# Fitting a minibinder to an RNA 2',3'-cyclic phosphodiesterase

The surface our binder covered was a patch of strands and loops, where aromatic rings lay among small polar side chains, lysines and arginines. It belonged to an RNA 2',3'-cyclic phosphodiesterase from an unclassified Chloroflexota bacterium.

The target sequence: MNHDDEIRAFIAIPLPKDVTEYLTQIISDLKLTFPDKSVKWVQPENIHLTLKFLGNISKSTLHFLFEKLKTENQFAPFNLTINKIGAFPSLYKPHVIWVGTSSHNTLSELAQFVEKSTSMVKNENDSKSFSPHLTIARLRPGIKKDHFDIIKQELYKRKEINSISFTINHYCVYQSILTTKGPIYTELRKYNF

The starting binder, 63 residues folded into a helix and strands: DILDEEEIEKFVRFMRYMADLFAEGPNSKIEYELEDDDGNSVEITFELKNGKLSSRVRRRRRR

Co-folded model of the target and the binder:
Amino acid sequence: MNHDDEIRAFIAIPLPKDVTEYLTQIISDLKLTFPDKSVKWVQPENIHLTLKFLGNISKSTLHFLFEKLKTENQFAPFNLTINKIGAFPSLYKPHVIWVGTSSHNTLSELAQFVEKSTSMVKNENDSKSFSPHLTIARLRPGIKKDHFDIIKQELYKRKEINSISFTINHYCVYQSILTTKGPIYTELRKYNF
Amino acid sequence: DILDEEEIEKFVRFMRYMADLFAEGPNSKIEYELEDDDGNSVEITFELKNGKLSSRVRRRRRR
């Protein structure tokens, strides 16, 4: 099999428009306080809750997965609340900025179902824990120490944010096409609860 | 601190799926340097070649 027969794919929960608008406001507020050109921001339309990254997979494997990913009434719609801002590796040494929530049992169960259903697609590391995160930004490489310290201070001030809740009632398989302006995501399949 | 092997593996795992959000085309590179309070550092490189992602971790100790 050659690379022309492969596509880059992932499995994720897309966000409703009101949640995307809420995140756009958070990003706008942070942009006002962060040093100029210190951070690369995720386009709000690309923000999603990834359940599993599949990488480059063959089209035949992908079609096999479409059957395995049917939930067959195992899940009912459930709510998720976004109420905090965080960073990887930590707020003390932030390099990736995310918004998130506490763990949610149903979301964790969905992630486990996806992992089990796609077990033939190997990850470099097995998922040991799942925590819901919505990535909004990364720090650019080579940022000056004083700029880094400003970002760290502003993130710490805002680690708790006004909450928004939304209903999760489906998940999708996406194709990712990488461009110089960011990824273009194409929905390949939708699985309703 | 941050240079613990398990913590680095967690960071790399999350960054591997984040690469799509930050990639600047099918041939691009994203580099991070993580430093602890003692001056030890970890360089993490995420590289896309023809749309294929690879990652590399290099450790460096300092006093």

Every structure and outcome you will meet here came from computer prediction, with nothing measured in a lab. Each trial altered the best design so far, which I will call the reference. The residues being changed always belonged to the binder, and the partners they touched to the target.

## The strands and the loop after the helix

We began with lysine in place of Leu53, a third-strand residue with no steady contact. The binder's predicted grip stayed about as it was, so the starting design remained the reference. The lysine packed against the target's Phe53 and Glu124 but brought its positive charge near Arg8, and these effects may have cancelled.

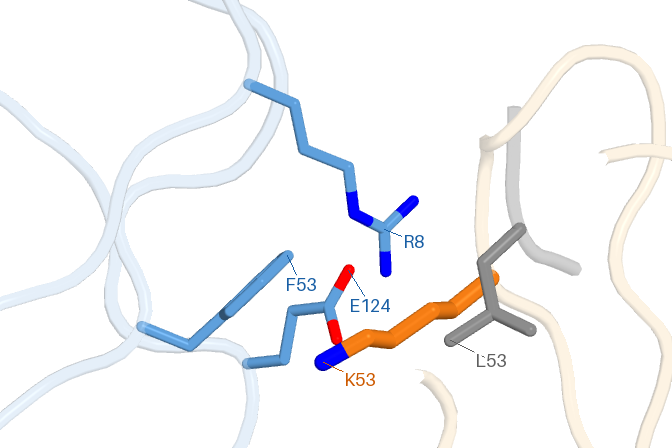
Lysine in place of Leu53 near target Arg8, Phe53 and Glu124, with the old side chain gray, the new one orange and target residues blue. In every panel, a dashed line is a polar contact in that particular model; a bond that most other predictions lack is treated as absent in the text.

Next came glutamate in place of Ala23 and histidine in place of Glu24, both in the loop. The alanine had grazed Lys40, Thr179 and Gly182, while Glu24 had formed a salt bridge with Lys40. The pair was expected to lower affinity sharply and was dropped. No reliable binding pose emerged. Crowding at 23 or the lost charge at 24 could have been responsible.

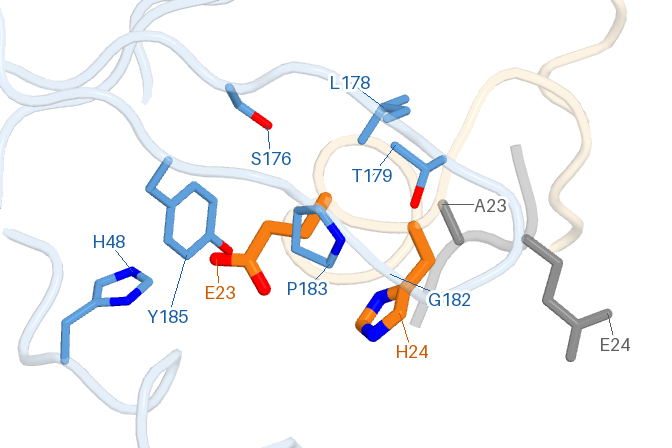
Glutamate in place of Ala23 and histidine in place of Glu24, overlaid on the earlier pose near target Leu178, Thr179, Gly182 and Tyr185.

On the first strand we tried serine in place of Ile30, which had rested against Arg138. The variant performed on par with the reference in the prediction and was not kept. Serine only brushed Arg138, while binder Glu33 gained a backbone hydrogen bond to His95. This design apparently needed little bulk at 30.

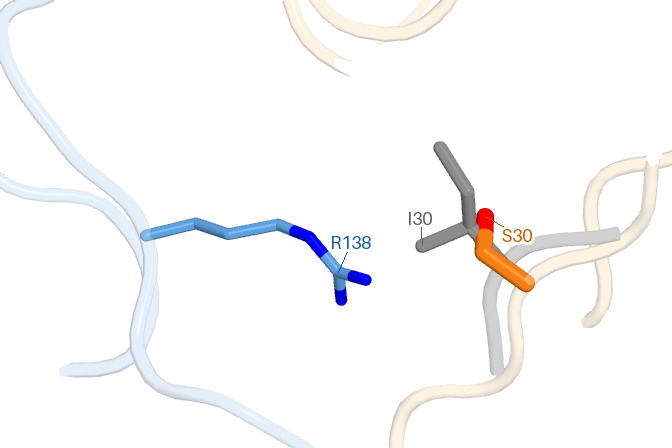
Serine in place of Ile30 beside target Arg138.

Back in the loop, Gly25 had made a backbone-to-backbone hydrogen bond with Thr179. With glutamate in its place, the binder was predicted to bind less avidly, and glycine stayed. The variant could not be placed confidently on the target. Glycine allows backbone angles that other residues resist, and the loop may have needed that freedom.

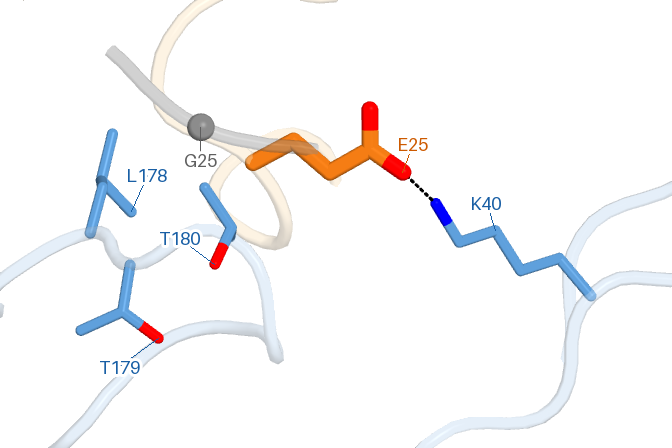
Glutamate in place of Gly25 near target Lys40, Leu178, Thr179 and Thr180.

## The face of the helix

Tyr17 had leaned on the target's Phe53, and we tried methionine in its place. The modelled grip loosened greatly, so the change was discarded. With no trustworthy pose to inspect, we could not tell whether losing the ring or the polar tip mattered more.

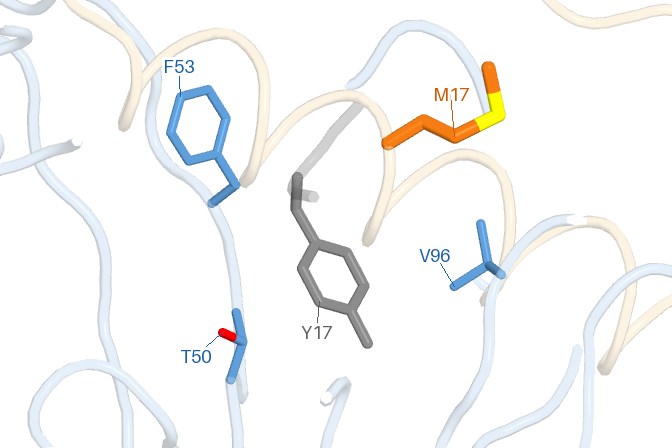
Methionine in place of Tyr17, overlaid on the earlier pose near target Thr50, Phe53 and Val96.

One turn along came isoleucine in place of Leu21, which had nestled against Val42, Asn46 and Thr135. This was expected to leave affinity about intact, and leucine was retained. Isoleucine kept only the Val42 contact, which suggested some tolerance for the shape of the hydrophobic side chain here.

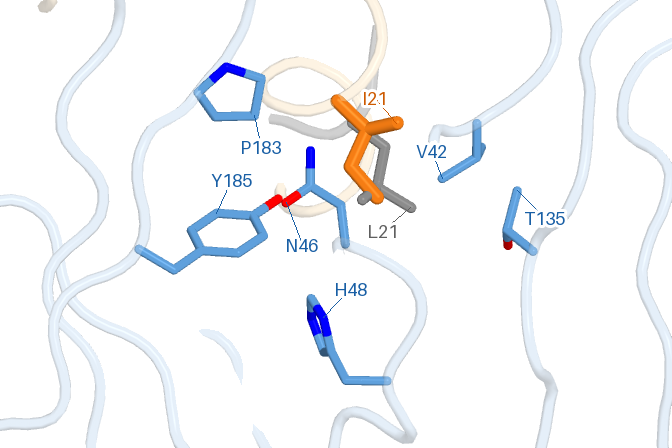
Isoleucine in place of Leu21 among target Val42, Asn46, His48 and Thr135.

We then combined valine in place of Arg16 with glutamine in place of Tyr17. The arginine had packed on Glu124 and formed a salt bridge with it, and the tyrosine had touched Phe53. The variant performed far better in the prediction and became the reference. Valine just grazed Phe53, while glutamine packed against it. Binder Met18 shifted from Thr135 to Thr50, and binder Asp20 added packing on Arg8. Smaller side chains may have let the helix settle differently, though this trial could not divide the credit.

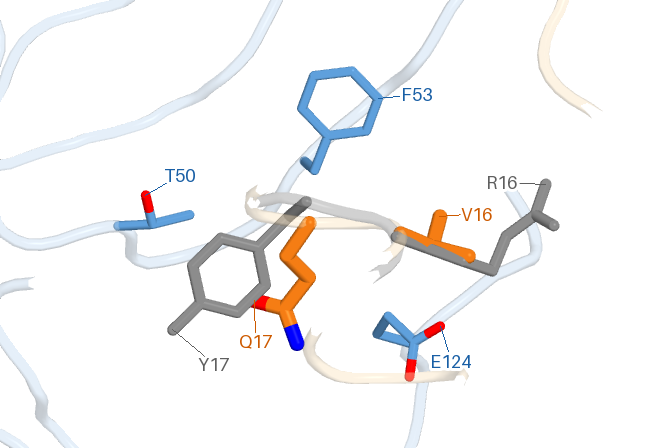
Valine in place of Arg16 and glutamine in place of Tyr17 near target Thr50, Phe53 and Glu124.

Next was aspartate in place of Met18, which now lay against Thr50. This binder was predicted to bind more avidly and was carried forward as the reference. Aspartate hydrogen-bonded to His133 and Thr135 and packed on the latter, while binder Leu21 gained contact with His48. A carboxylate can accept hydrogen bonds from histidine and threonine, so it probably suited this polar spot better than an oily chain.

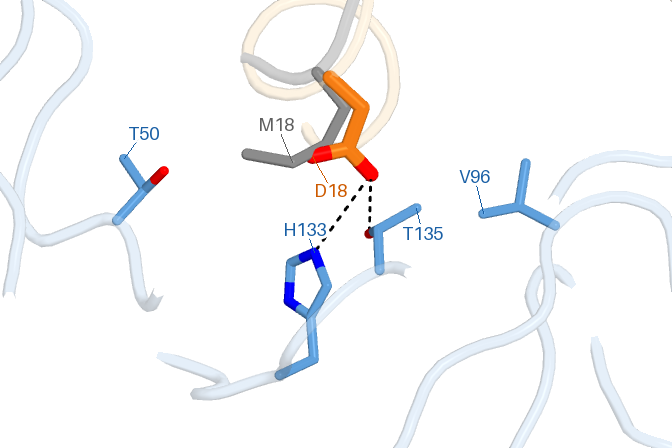
Aspartate in place of Met18 among target Thr50, Val96, His133 and Thr135.

## The strands and their outer loop

We returned to Ile30, by now only skimming Arg138, and tried valine in its place. The predicted grip became much looser, and isoleucine stayed. Valine packed on Pro141, while binder Glu33 lost its backbone bond to His95 and binder Asp37 its salt bridge with Lys93. The strand may have shifted, but size alone was a poor explanation, since serine had been tolerated in the starting design.

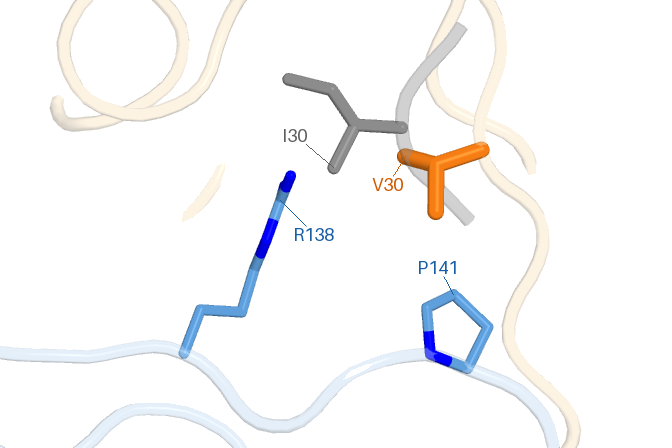
Valine in place of Ile30 near target Arg138 and Pro141.

Lysine in place of Leu53 also came up again, with the leucine now lightly touching Arg8. This time it was expected to lower affinity, and it was rejected. The lysine hardly reached Glu124, and binder Leu48 lost its packing on Leu178. Perhaps the contacts that had offset a positive charge near Arg8 were no longer available.

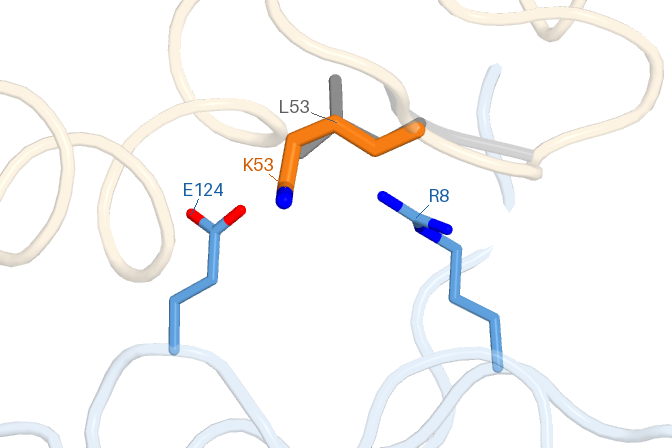
Lysine in place of Leu53 near target Arg8 and Glu124.

Loop residue Asp37 had packed on Tyr92, hydrogen-bonded to it and formed a salt bridge with Lys93. With asparagine in its place, the variant was computed to perform on par with the reference, which stood. Asparagine held no steady contact, though binder Ile30 regained its packing on Arg138. The aspartate's bonds were probably worth little, as is common where water competes for them.

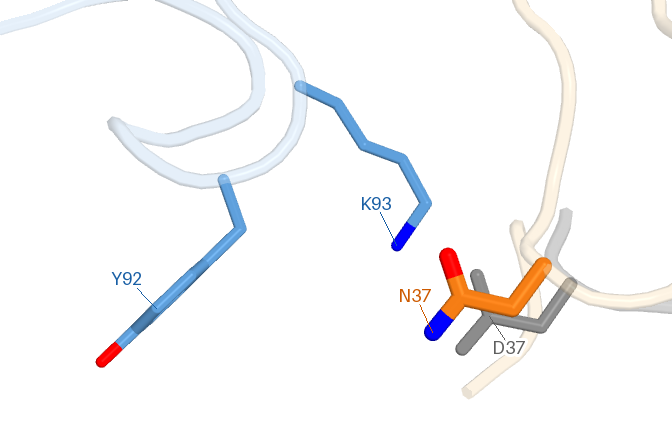
Asparagine in place of Asp37 near target Tyr92 and Lys93.

## Along the helix and first strand

On the helix, we tried histidine in place of Arg13, which had packed on Glu124 and paired with the charge of Asp126. The binder was predicted to bind far less avidly, so arginine remained. Histidine packed on Asn125 and bonded to its backbone, but binder Phe22 and Glu31 lost their backbone bonds to Lys40 and Arg138. A shorter, mostly neutral side chain probably could not replace arginine beside this acidic loop.

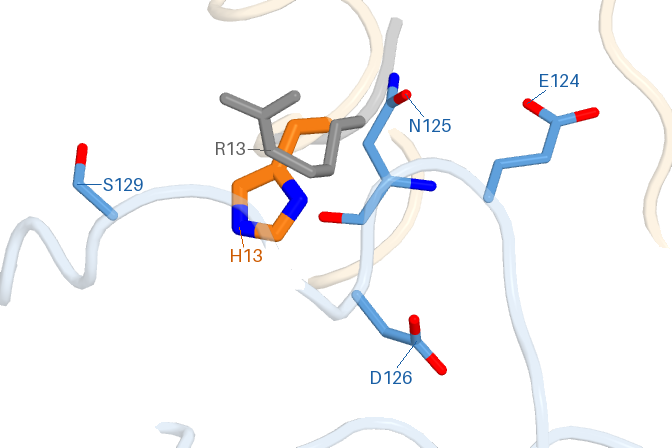
Histidine in place of Arg13 near target Glu124, Asn125, Asp126 and Ser129.

Then came glutamine in place of Glu33, a first-strand residue with a backbone hydrogen bond to His95. The modelled grip weakened severely, and the change was abandoned. Position 33 lost steady contact, and binder Met15, Asp18 and Asp20 lost packing on Phe88, Thr135 and Arg8, respectively. The contacts did not explain why so modest a change reached so far.

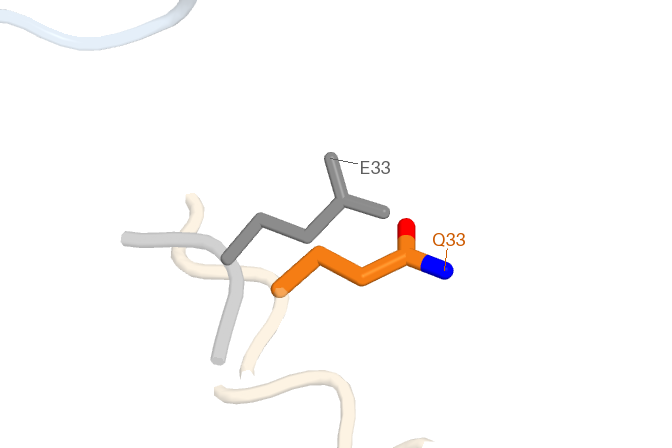
Glutamine in place of Glu33, with no target residue close enough to be drawn.

The next trial paired tyrosine in place of Gln17 with methionine in place of Asp18, restoring the starting residues. Glutamine had packed on Phe53, and aspartate had bonded to His133 and Thr135. Affinity was expected to fall steeply, and the reference was kept. No dependable pose was found. The only remaining difference from the start was Val16, so valine alone seemed unable to account for the earlier gain.

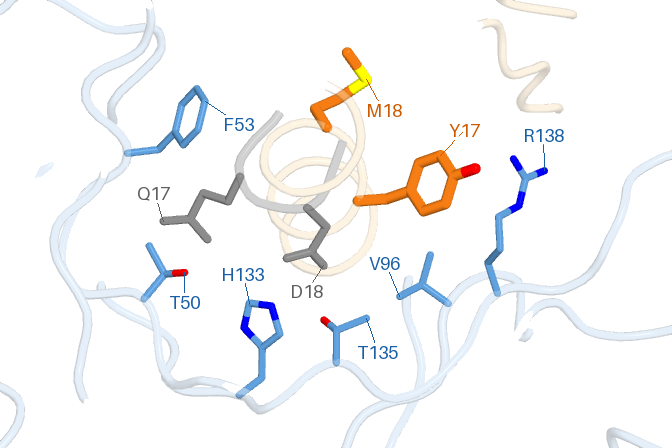
Tyrosine in place of Gln17 and methionine in place of Asp18, overlaid on the earlier pose near target Thr50, Phe53, His133 and Thr135.

On the first strand we tried glutamate in place of Asp36, which had only a glancing contact with Lys93. The variant performed about as well as the reference in the prediction and was set aside. Glutamate was just as marginal, although binder Leu3 came to rest on Lys93. The extra length seemed to matter little.

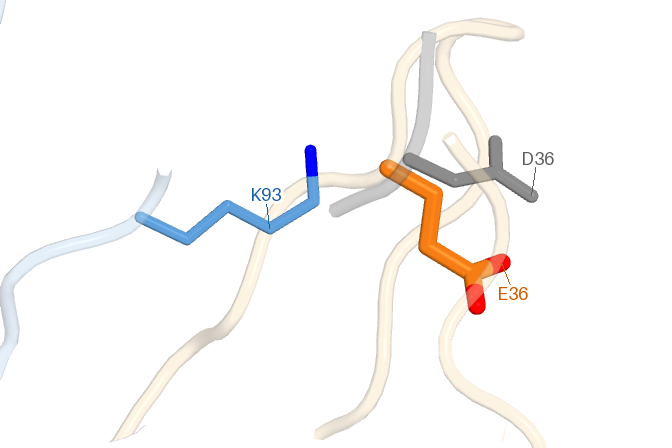
Glutamate in place of Asp36 near target Lys93.

On the same strand came phenylalanine in place of Tyr32, whose ring had lain against His95, Val96 and Arg138. This binder was predicted to bind more avidly and became the reference. The ring kept the same partners, and binder Gln17 gained packing on Thr50. Binder Glu33 lost its bond to His95, so that bond was apparently dispensable. Removing the hydroxyl may have spared the cost of burying a polar group.

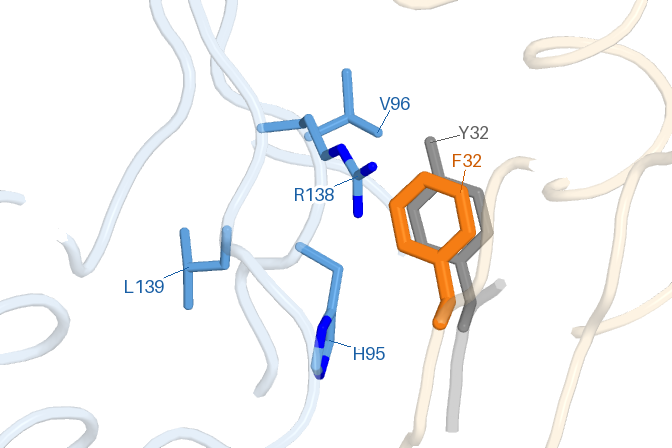
Phenylalanine in place of Tyr32 among target His95, Val96, Arg138 and Leu139.

On the helix, we tried leucine in place of Phe14, which had touched Phe88 and Ser131. The predicted grip was essentially unchanged, and phenylalanine stayed. Leucine held on to Phe88 but not Ser131, while small contacts appeared elsewhere. Hydrophobic bulk seemed to be enough here.

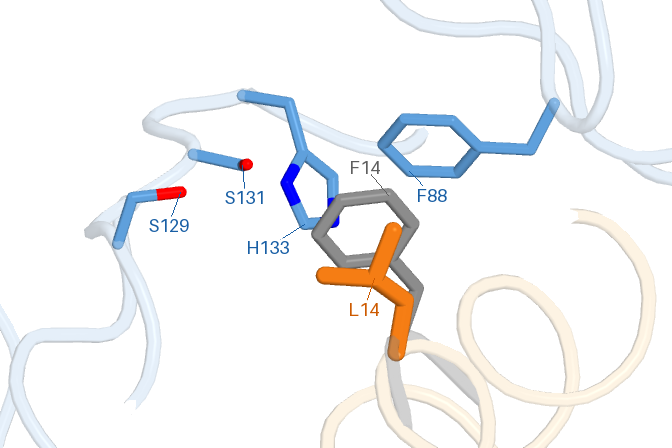
Leucine in place of Phe14 near target Phe88, Ser129, Ser131 and His133.

## The interface as a whole

The best design carried Val16, Gln17, Asp18 and Phe32. Its interface was modelled with confidence, and it was predicted to bind far better than the starting binder.

Its sequence: DILDEEEIEKFVRFMVQDADLFAEGPNSKIEFELEDDDGNSVEITFELKNGKLSSRVRRRRRR

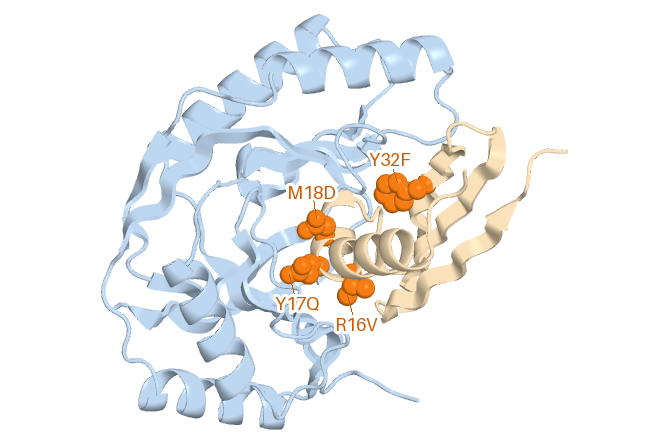
The whole final complex, with the target pale blue, the binder pale orange and side chains that differ from the start as orange spheres.

So what did this target want? The predictions favored a helix with hydrophobic anchors: binder Phe11 and Phe14 against target Phe88, Leu21 against Val42, and Phe22 against Lys40, Val42 and Arg138. Positions 14 and 21 accepted another hydrophobic residue, while 11 and 22 went untested.

Between those anchors, the predictions favored polar side chains: glutamine at binder position 17, alongside Val16, and aspartate at 18, facing target His133 and Thr135. Binder Asp20, also untested, paired with target Arg8. Beyond the helix, they favored a plain aromatic ring at 32, against target His95, Val96 and Arg138, and glycine at 25, beside target Thr179.

The binder changes to avoid, by these predictions, were histidine at 13, methionine at 17, glutamate at 25, glutamine at 33, the Glu23 and His24 pair, and a return to Tyr17 with Met18. Valine at 30 and lysine at 53 were also disfavored once the helix had been remodelled, a reminder that a change has to be judged in the design that carries it.